Binder variants against a DjlA N-terminal domain protein

The target is the co-chaperone DjlA N-terminal domain-containing protein from Bacillota.

Target sequence: MEINEILISEEARRSFLIGLVFLSKADGNIDESEKYFFQNAASSLALSDESTLDLNACWEKKEMPDLSFPDRTSKIFFLREAIQLSYVSGGFSENERIFIQETAIHLGISPSILTAIEEWVIAGMVWKNNGDDLLEMEG

Starting minibinder: DEEEEEEEELEILFELFKSLFPKDFRFFLKNGDGSISFTELFKITKKAYRAFKKYAKKSGINYEELKSLFKKFLRILFKLFLQ

The predicted pose of the binder on its target:
Amino acid sequence: MEINEILISEEARRSFLIGLVFLSKADGNIDESEKYFFQNAASSLALSDESTLDLNACWEKKEMPDLSFPDRTSKIFFLREAIQLSYVSGGFSENERIFIQETAIHLGISPSILTAIEEWVIAGMVWKNNGDDLLEMEG
Amino acid sequence: DEEEEEEEELEILFELFKSLFPKDFRFFLKNGDGSISFTELFKITKKAYRAFKKYAKKSGINYEELKSLFKKFLRILFKLFLQ
């Protein structure tokens, strides 16, 4: 399933990017490459000029606006990507874990489903690592 | 023209970048189940930015030129893997 089939509406696309910006801020480190990344993501997901300005303003805001996703699939996709981002951004800090837990509650995603999503992310990482190990074992 | 030359240069740099990070492109910036991975694009973006900064130091490219080239590189990257 492709991202444009999951994030169909502009509101889902802006919510997705806003949520990930605030997750990035939860670590307290903001670098220039992250801002460029989200600028390009906004363009690639065809956000309106207004939504792009709102997204860019989020770097300076303290409070995250309410996120709105139209269906369960987009909520789960967002939480999966948020968990994945937390693992690659420095080992999934307590601030990131709290942010993801609180956001899941807001989205109506139960703790048991959130746990299943994290297990899904871990299984994918294990799969890739195992594949990399085998392909690099030359003899 | 100048825009055509810049795009050709960016394509060369993109192919060089891919050759420097073969693991990151082995699974086409996707999850283990083949689904799109926004996080893999984020990871590659940070690696590319560090590589572009090193290139700019060696080549004498100023900060504004670096920004312009990196933004264009990201547009190519996103085009290949999110659209």
């Amino acid at each position: 399933m492709e991202i444009n089939e999951i994030l169909i509406s502009e509101e889902a696309r802006r919510s997705f990017l806003i949520g990930l910006v605030f997750l990035s801020k939860a670590d307290g480190n903001i670098d220039e490459s992250e801002k460029y990344f989200f600028q390009n993501a906004a363009s690639s997901l065809a956000l309106s000029d207004e939504s792009t300005l709102d997204l860019n303003a989020c770097w300076e805001k303290k409070e995250m606006p309410d996120l709105s996703f139209p269906d369960r699939t987009s909520k789960i996709f967002f939480l999966r990507e948020a968990i994945q981002l937390s693992y690659v951004s420095g080992g999934f800090s307590e601030n990131e874990r709290i942010f993801i837990q609180e956001t899941a509650i807001h989205l109506g995603i139960s703790p048991s489903i959130l746990t299943a999503i994290e297990e899904w992310v871990i299984a994918g990482m294990v799969w890739k690592n195992n594949g990399d190990d085998l392909l690099e074992m030359e003899g | 023209d100048e825009e055509e030359e810049e795009e050709e240069e960016l394509e060369i740099l993109f192919e060089l970048f891919k050759s420097l990070f073969p693991k990151d492109f082995r699974f086409f910036l996707k999850n283990g189940d083949g689904s799109i991975s926004f996080t893999e694009l984020f990871k590659i973006t940070k690696k590319a930015y560090r590589a572009f900064k090193k290139y700019a130091k060696k080549s004498g490219i100023n900060y504004e030129e670096l920004k312009s080239l990196f933004k264009k590189f990201l547009r190519i990257l996103f085009k290949l893997f999110l659209q």

All structures and binding effects described here are computed predictions, and none has been measured.

1. The binder's Lys30, in a loop, and Lys43, in helix 3, make no lasting contact with the target. What does K30E/K43L do? Prediction: The variant is level with the baseline by the score and is not kept. Glu30 remains unengaged and Leu43 only grazes target Val88, so neither swap seems to add much.

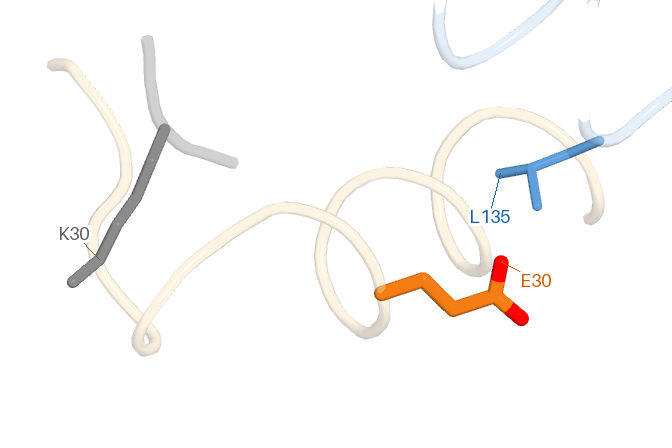
K30E near target Leu135, with the old binder overlaid on the new pose, the old side chain gray, the new one orange and the target blue. These views use one predicted model apiece and draw its polar contacts as dashes; the text follows the consensus of the predictions, so the two can differ.

2. Binder Leu41 rests on target Phe37, Lys46 forms salt bridges with target Asp31 and Glu34, and Phe70, in helix 4, lies against target Tyr36. How does L41V/K46R/F70I fare? Prediction: It is inferior by the score, so the baseline stands. The smaller Val41 and Ile70 keep their partners, but Arg46 loses the salt bridges despite its positive charge. Lost charge pairing and thinner packing may both contribute.

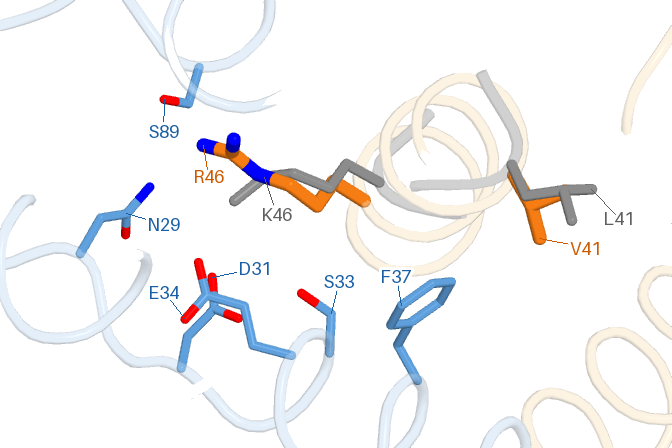
K46R and L41V with target Asp31, Ser33, Glu34 and Phe37.

3. In binder helix 3, Tyr49 hydrogen-bonds to target Glu32 and contacts Ser33 and Tyr36. In helix 4, Phe78 covers target Phe37, Asn40, Ala41 and Ser44. What follows from Y49G/F78E? Prediction: The variant is far inferior by the score and is dropped. It cannot be placed reliably on the target, so its contacts are unknown. Removing one ring and putting a charge against a largely nonpolar patch could each be costly.

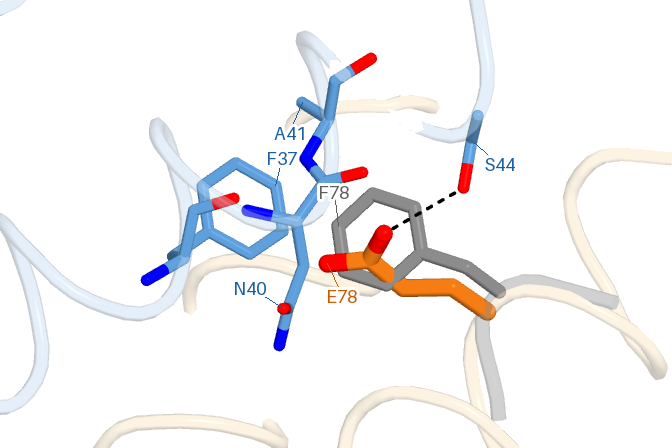
F78E with target Phe37, Asn40, Ala41 and Ser44.

4. Phe27, in binder helix 2, leans on target Lys128, while Tyr49 meets target Glu32, Ser33 and Tyr36. What happens with F27L/Y49V? Prediction: By the score this is far inferior, and the baseline stays. Leu27 loses touch with the target, Val49 reaches only Ser33, and binder Tyr63 also loses its hydrogen bond to target Glu32. Valine's short reach and missing hydroxyl are plausible causes, though the swaps are not separated.

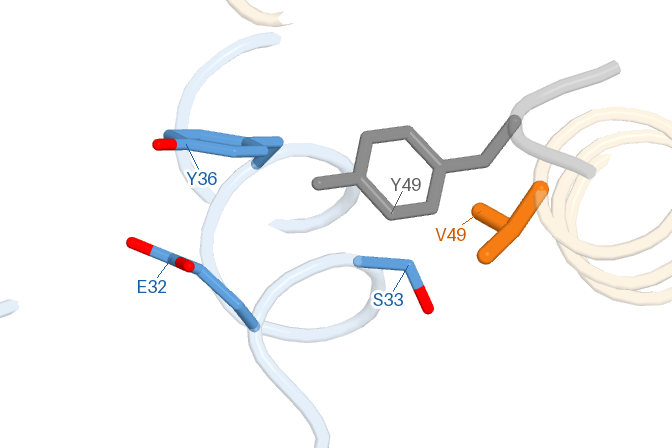
Y49V with target Glu32, Ser33 and Tyr36.

5. Binder Glu40 brushes target Lys128, and Leu82, near the end of helix 4, touches target Ile3. Does E40D/L82Q matter? Prediction: The variant is about equal by the score and is set aside. Asp40 has no stable partner, while Gln82 hydrogen-bonds to the backbone of target Ser44. A polar contact may be standing in for a nonpolar one at this edge.

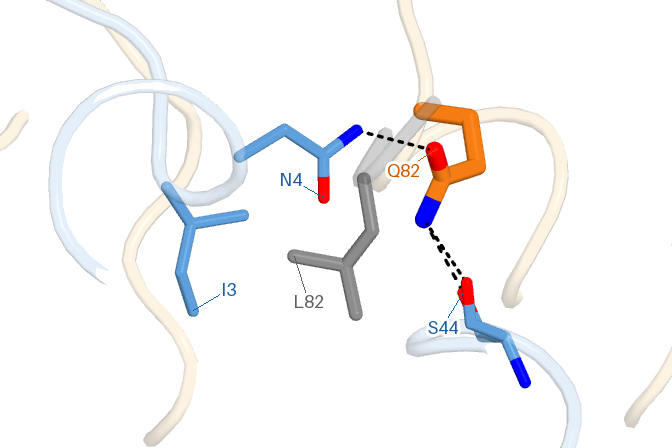
L82Q with target Ile3, Asn4 and Ser44.

6. Asn31, in a binder loop, makes glancing contact with target Arg80. What is the effect of N31S? Prediction: The score is essentially unchanged, as is the baseline. Ser31 does not engage the target, and binder Arg26 loses its salt bridge to target Asp132. Neither contact appears essential.

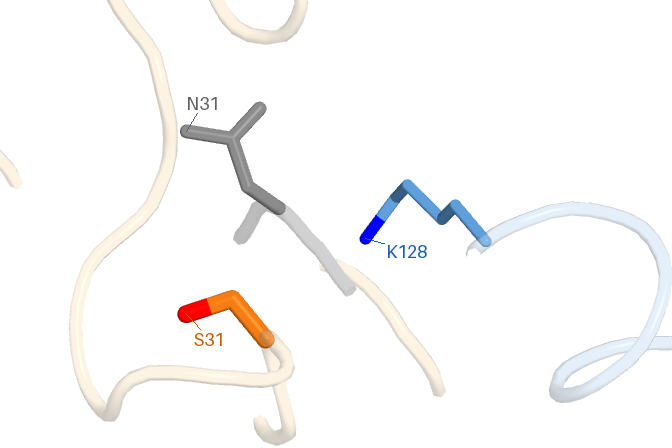
N31S near target Lys128, with the old binder overlaid on the new pose.

7. The binder's loop residue Ile36 skims target Met1, Tyr49 meets target Glu32, Ser33 and Tyr36, and Phe70 also touches that tyrosine. How does I36M/Y49W/F70E compare? Prediction: It is inferior by the score and is not kept. Met36 reaches target Glu2, but Trp49 retains only Ser33 and Glu70 has no lasting contact. Uncovering target Tyr36 and losing the bond to Glu32 probably outweigh the new loop contact.

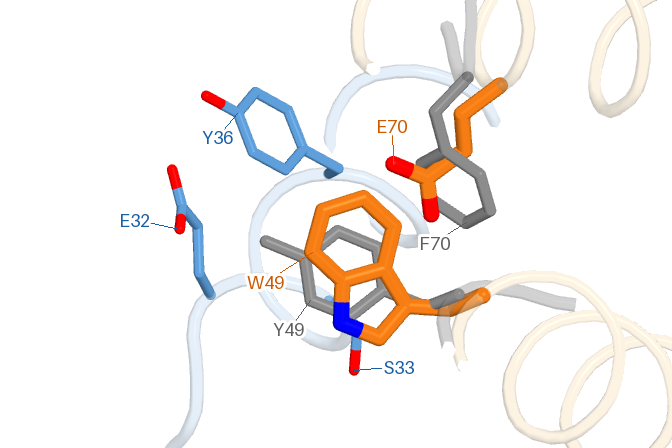
Y49W and F70E with target Glu32, Ser33 and Tyr36.

8. Binder Ser35 is an unengaged loop residue, and Lys46 pairs with target Asp31 and Glu34. What does S35E/K46Y bring? Prediction: The baseline holds, as the variant is inferior by the score. Glu35 sits against the like-charged target Glu2, and Tyr46 only brushes target Asp31 and Ser33. Both swaps make the binder more negative beside acidic residues, which likely explains the decline.

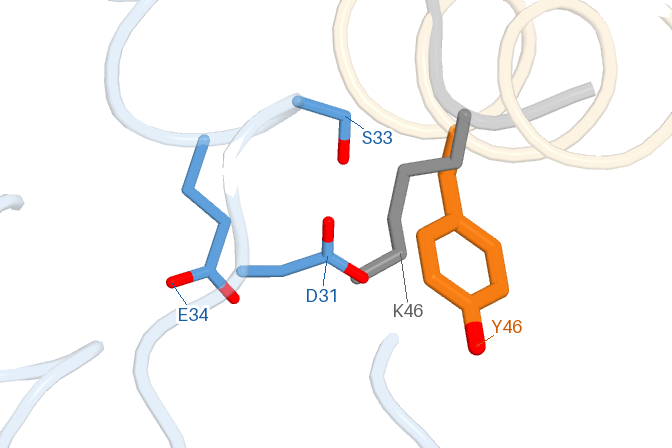
K46Y with target Asp31, Ser33 and Glu34.

9. The ring of binder Phe70 lies against target Tyr36. What does F70A do alone? Prediction: It is inferior by the score and is discarded. Ala70 falls short of the target, and binder Leu74 loses contact with target Asn40. New hydrogen bonds from the binder's loop do not compensate, which suggests that the aromatic contact is useful in itself.

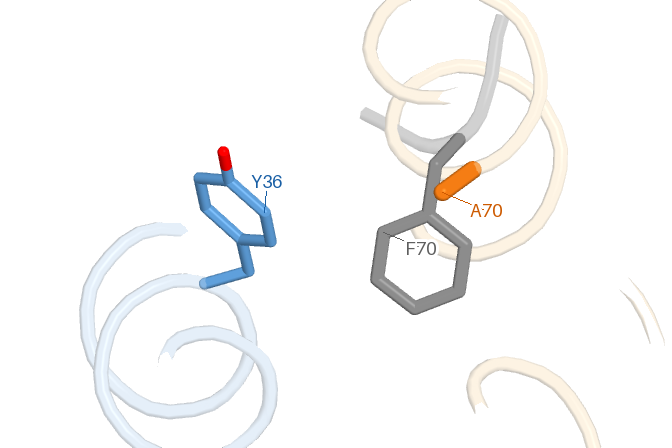
F70A with target Tyr36.

10. In binder helix 4, Lys71 rests on target Tyr36 and Phe81 has no regular partner. Where does K71N/F81Y land? Prediction: The variant is superior by the score and becomes the baseline. Asn71 hydrogen-bonds to target Asn40, and Tyr81 contacts target Ile3. Binder Ser37 and Tyr63 also gain hydrogen bonds, to target Gln84 and Tyr36 respectively. A short amide plausibly suits Asn40, though the swaps share the credit.

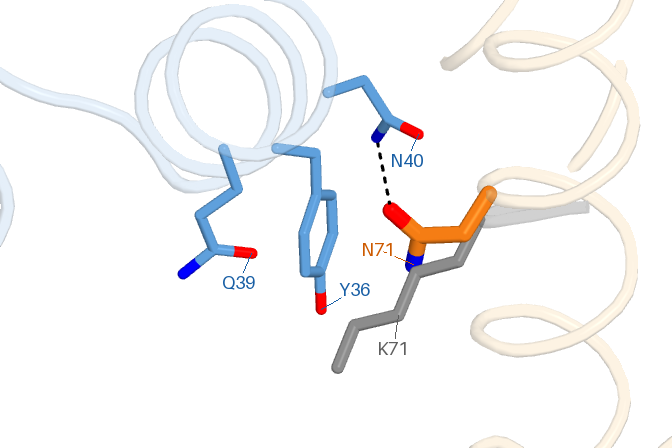
K71N with target Tyr36, Gln39 and Asn40.

11. Binder Leu41 touches target Phe37, Lys46 pairs with target Asp31 and Glu34, and Leu82 now rests on target Ser44. What comes of L41A/K46I/L82P? Prediction: This variant is far inferior by the score and is dropped. Ala41 and Pro82 hardly reach their partners, and Ile46 trades the salt bridges for contact with target Ser33. Proline may also disturb the end of helix 4, so there are several possible causes.

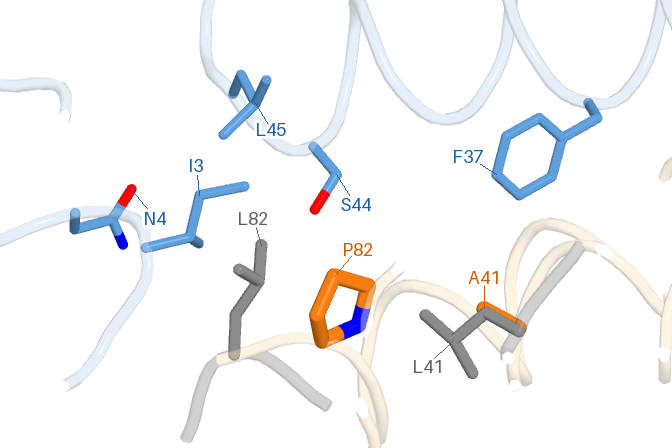
L82P and L41A with target Ile3, Phe37, Ser44 and Leu45.

12. Thr39, in binder helix 3, hydrogen-bonds to target Glu81 through both side chain and backbone, and nestles against Gln84 and Leu85. Binder Asn71 bonds to target Asn40. How does T39Y/N71Y perform? Prediction: By the score it is far inferior, leaving the baseline in place. Tyr39 keeps the backbone bond but loses the side-chain bonds, stretching to target Val88 and Met125. Tyr71 touches Asn40 without a hydrogen bond. The rings may be too large for these sites, since binder Tyr49 also loses target Glu32 and Tyr36 as packing partners.

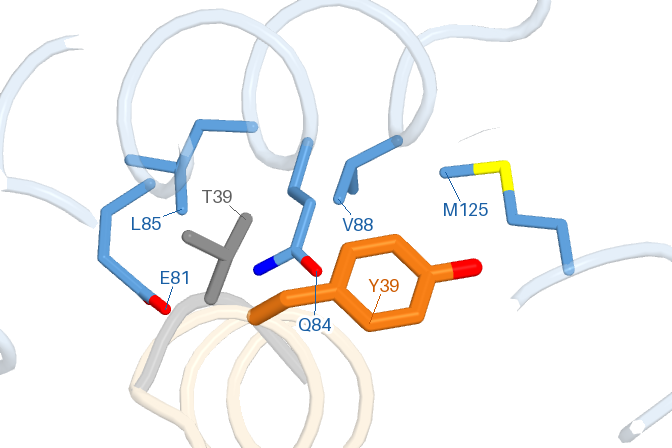
T39Y with target Glu81, Gln84, Leu85, Val88 and Met125.

13. Lys67, in binder helix 4, runs alongside target Tyr36. What results from K67Y? Prediction: The variant is inferior by the score and is not adopted. Tyr67 keeps that contact and adds a hydrogen bond to target Glu32. Farther off, binder Ser37, Phe38 and Phe42 lose contacts with target Gln84, Ile3 and Phe38 respectively. The local contacts do not explain the decline, though the rigid ring may shift the binder's seating.

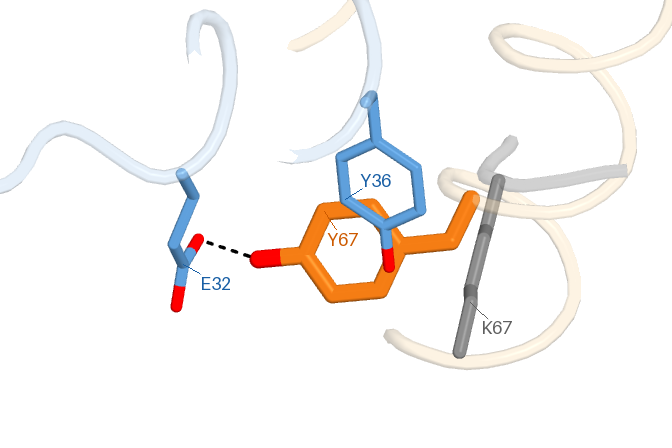
K67Y with target Glu32 and Tyr36.

14. Phe42, in binder helix 3, sits among target Glu34, Phe37, Phe38 and Leu85, while binder Arg75 grazes target Asn40. What does F42K/R75S yield? Prediction: It is inferior by the score, and the baseline remains. Lys42 gains a salt bridge to Glu34 but loses target Phe38, and Ser75 stays marginal. A charged chain probably fills this mostly hydrophobic site less well than a ring, although the second swap may contribute.

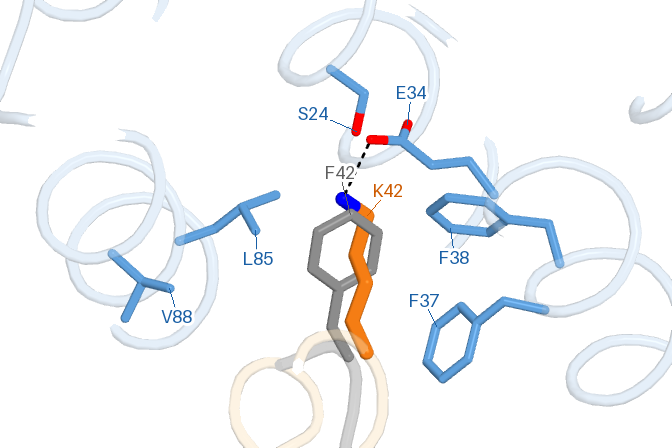
F42K with target Glu34, Phe37, Phe38 and Leu85.

15. Binder Lys46 still forms salt bridges with target Asp31 and Glu34. What does K46N do alone? Prediction: The swap is inferior by the score and is not kept. Asn46 instead hydrogen-bonds to target Ser33. Every replacement tried here, even arginine, loses the salt bridges, suggesting that lysine's shape matters along with its charge.

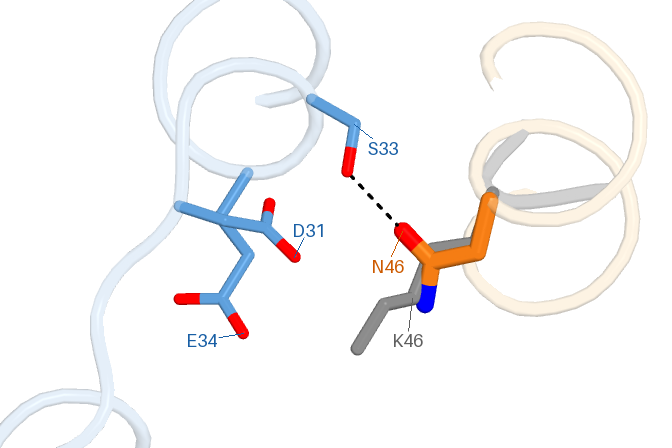
K46N with target Asp31, Ser33 and Glu34.

16. Binder Tyr81 touches target Ile3. How does Y81I compare? Prediction: The two are about even by the score, so Tyr81 stays. Ile81 leaves the target. Binder Ser37 and Thr39 lose hydrogen bonds, while binder Phe27 gains target Trp127 and Gly131, perhaps offsetting the loss. The ring at 81 looks dispensable, hinting that Asn71 mattered more in variant 10.

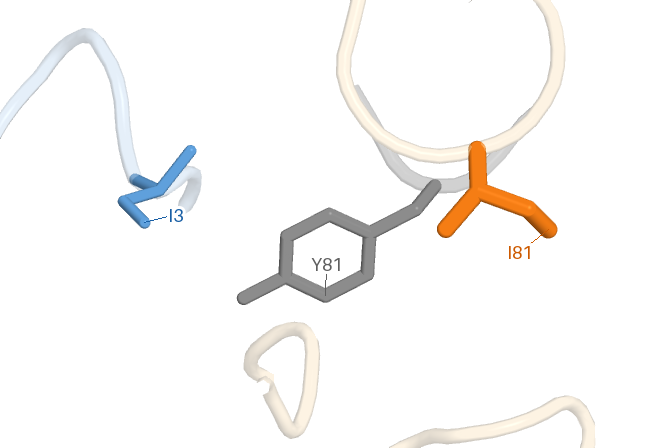
Y81I with target Ile3.

17. Ser37, in the binder loop just before helix 3, hydrogen-bonds to target Gln84. What is the outcome of S37T? Prediction: Superior by the score, this variant is the new baseline. Thr37 keeps the bond, binder Leu29 now meets Gln84 too, and binder Phe27 reaches target Trp127 and Gly131. Threonine's extra methyl group may steady the loop while preserving the hydroxyl.

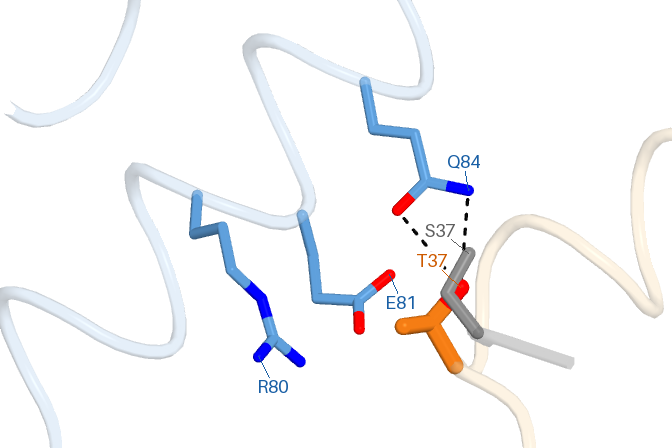
S37T with target Arg80, Glu81 and Gln84.

18. Binder Phe27 now spreads over target Trp127, Lys128, Gly131, Asp132 and Leu135. Binder Phe28 skims Trp127, and Ser35 touches target Met1. What does F27R/F28L/S35K do? Prediction: The variant is superior by the score and takes over as the baseline. Arg27 forms a salt bridge with Asp132 and bonds to the backbone of Lys128, despite that residue's like charge. Lys35 pairs with target Glu2 and makes a backbone hydrogen bond to Lys128, while Leu28 is unengaged. Charge complementarity is a likely reason, consistent with variant 8, but no swap is isolated.

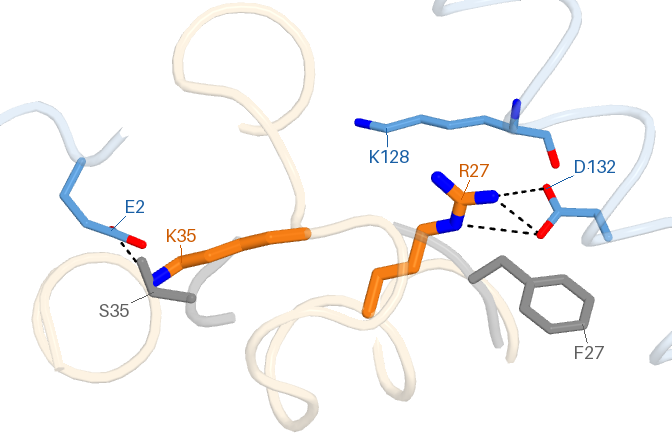
F27R and S35K with target Glu2, Lys128 and Asp132, the old binder overlaid on the new pose.

19. Binder Lys67 lies along target Tyr36. What happens when K67E reverses its charge? Prediction: The variant is comparable by the score, and the baseline is retained. Glu67 keeps the contact and adds a hydrogen bond to Tyr36. Taken with variant 13, this suggests that a flexible chain matters more here than the sign of its charge.

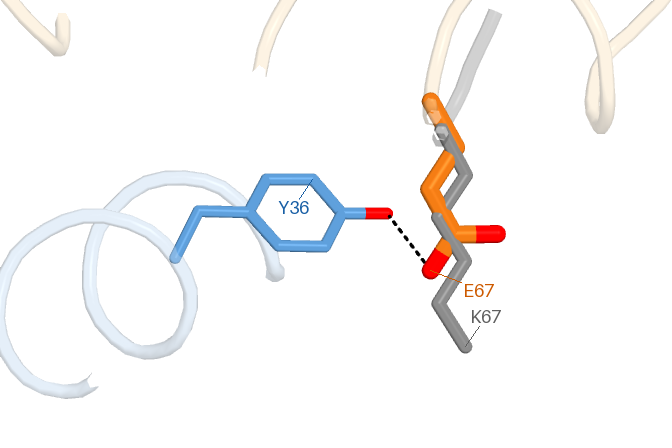
K67E with target Tyr36.

The best design is variant 18, carrying F27R/F28L/S35K/S37T/K71N/F81Y. It is far superior to the start by the score, and its interface is predicted with confidence.

Final sequence: DEEEEEEEELEILFELFKSLFPKDFRRLLKNGDGKITFTELFKITKKAYRAFKKYAKKSGINYEELKSLFNKFLRILFKLYLQ

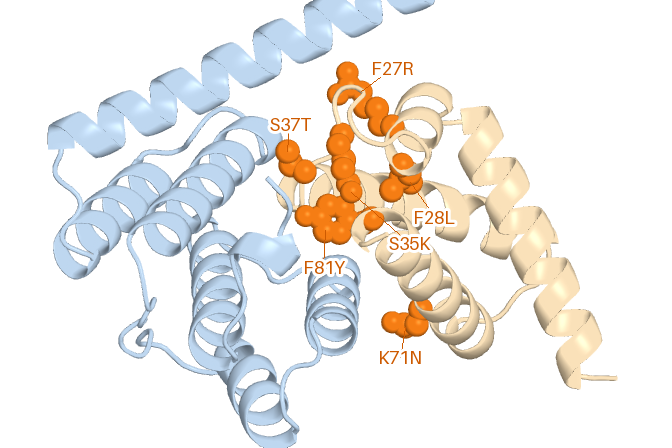
The final complex, with the target pale blue, the binder pale orange and the side chains that differ from the start as orange spheres.

The predictions favor a hydrophobic center built from binder helices 3 and 4. Binder Phe38, never swapped, contacts target Ile3, Phe16, Leu17, Leu20, Phe37 and Ala41, and binder Leu41, Phe42 and Phe78 also gather around target Phe37. Beside them, target Tyr36 is best served by binder Phe70 and Tyr49, the latter also bonding to target Glu32.

Around this center, the predictions favor small hydrogen-bonding side chains: binder Thr37 and Thr39 at target Gln84 and Glu81, and Asn71 at target Asn40. Positive charges suit the acidic rim, with binder Lys46 at target Glu34, Lys35 at Glu2 and Arg27 at Asp132. Binder positions 30, 31, 40, 43 and 81 appear more tolerant.

They disfavor replacing Lys46, shrinking Phe70 and placing tyrosine at binder position 67. Less certainly, because the swaps came in groups, they disfavor charges at binder positions 42 and 78, replacements for Tyr49, smaller residues at 41, rings at 39 and 71, proline at 82, and an acid facing target Glu2.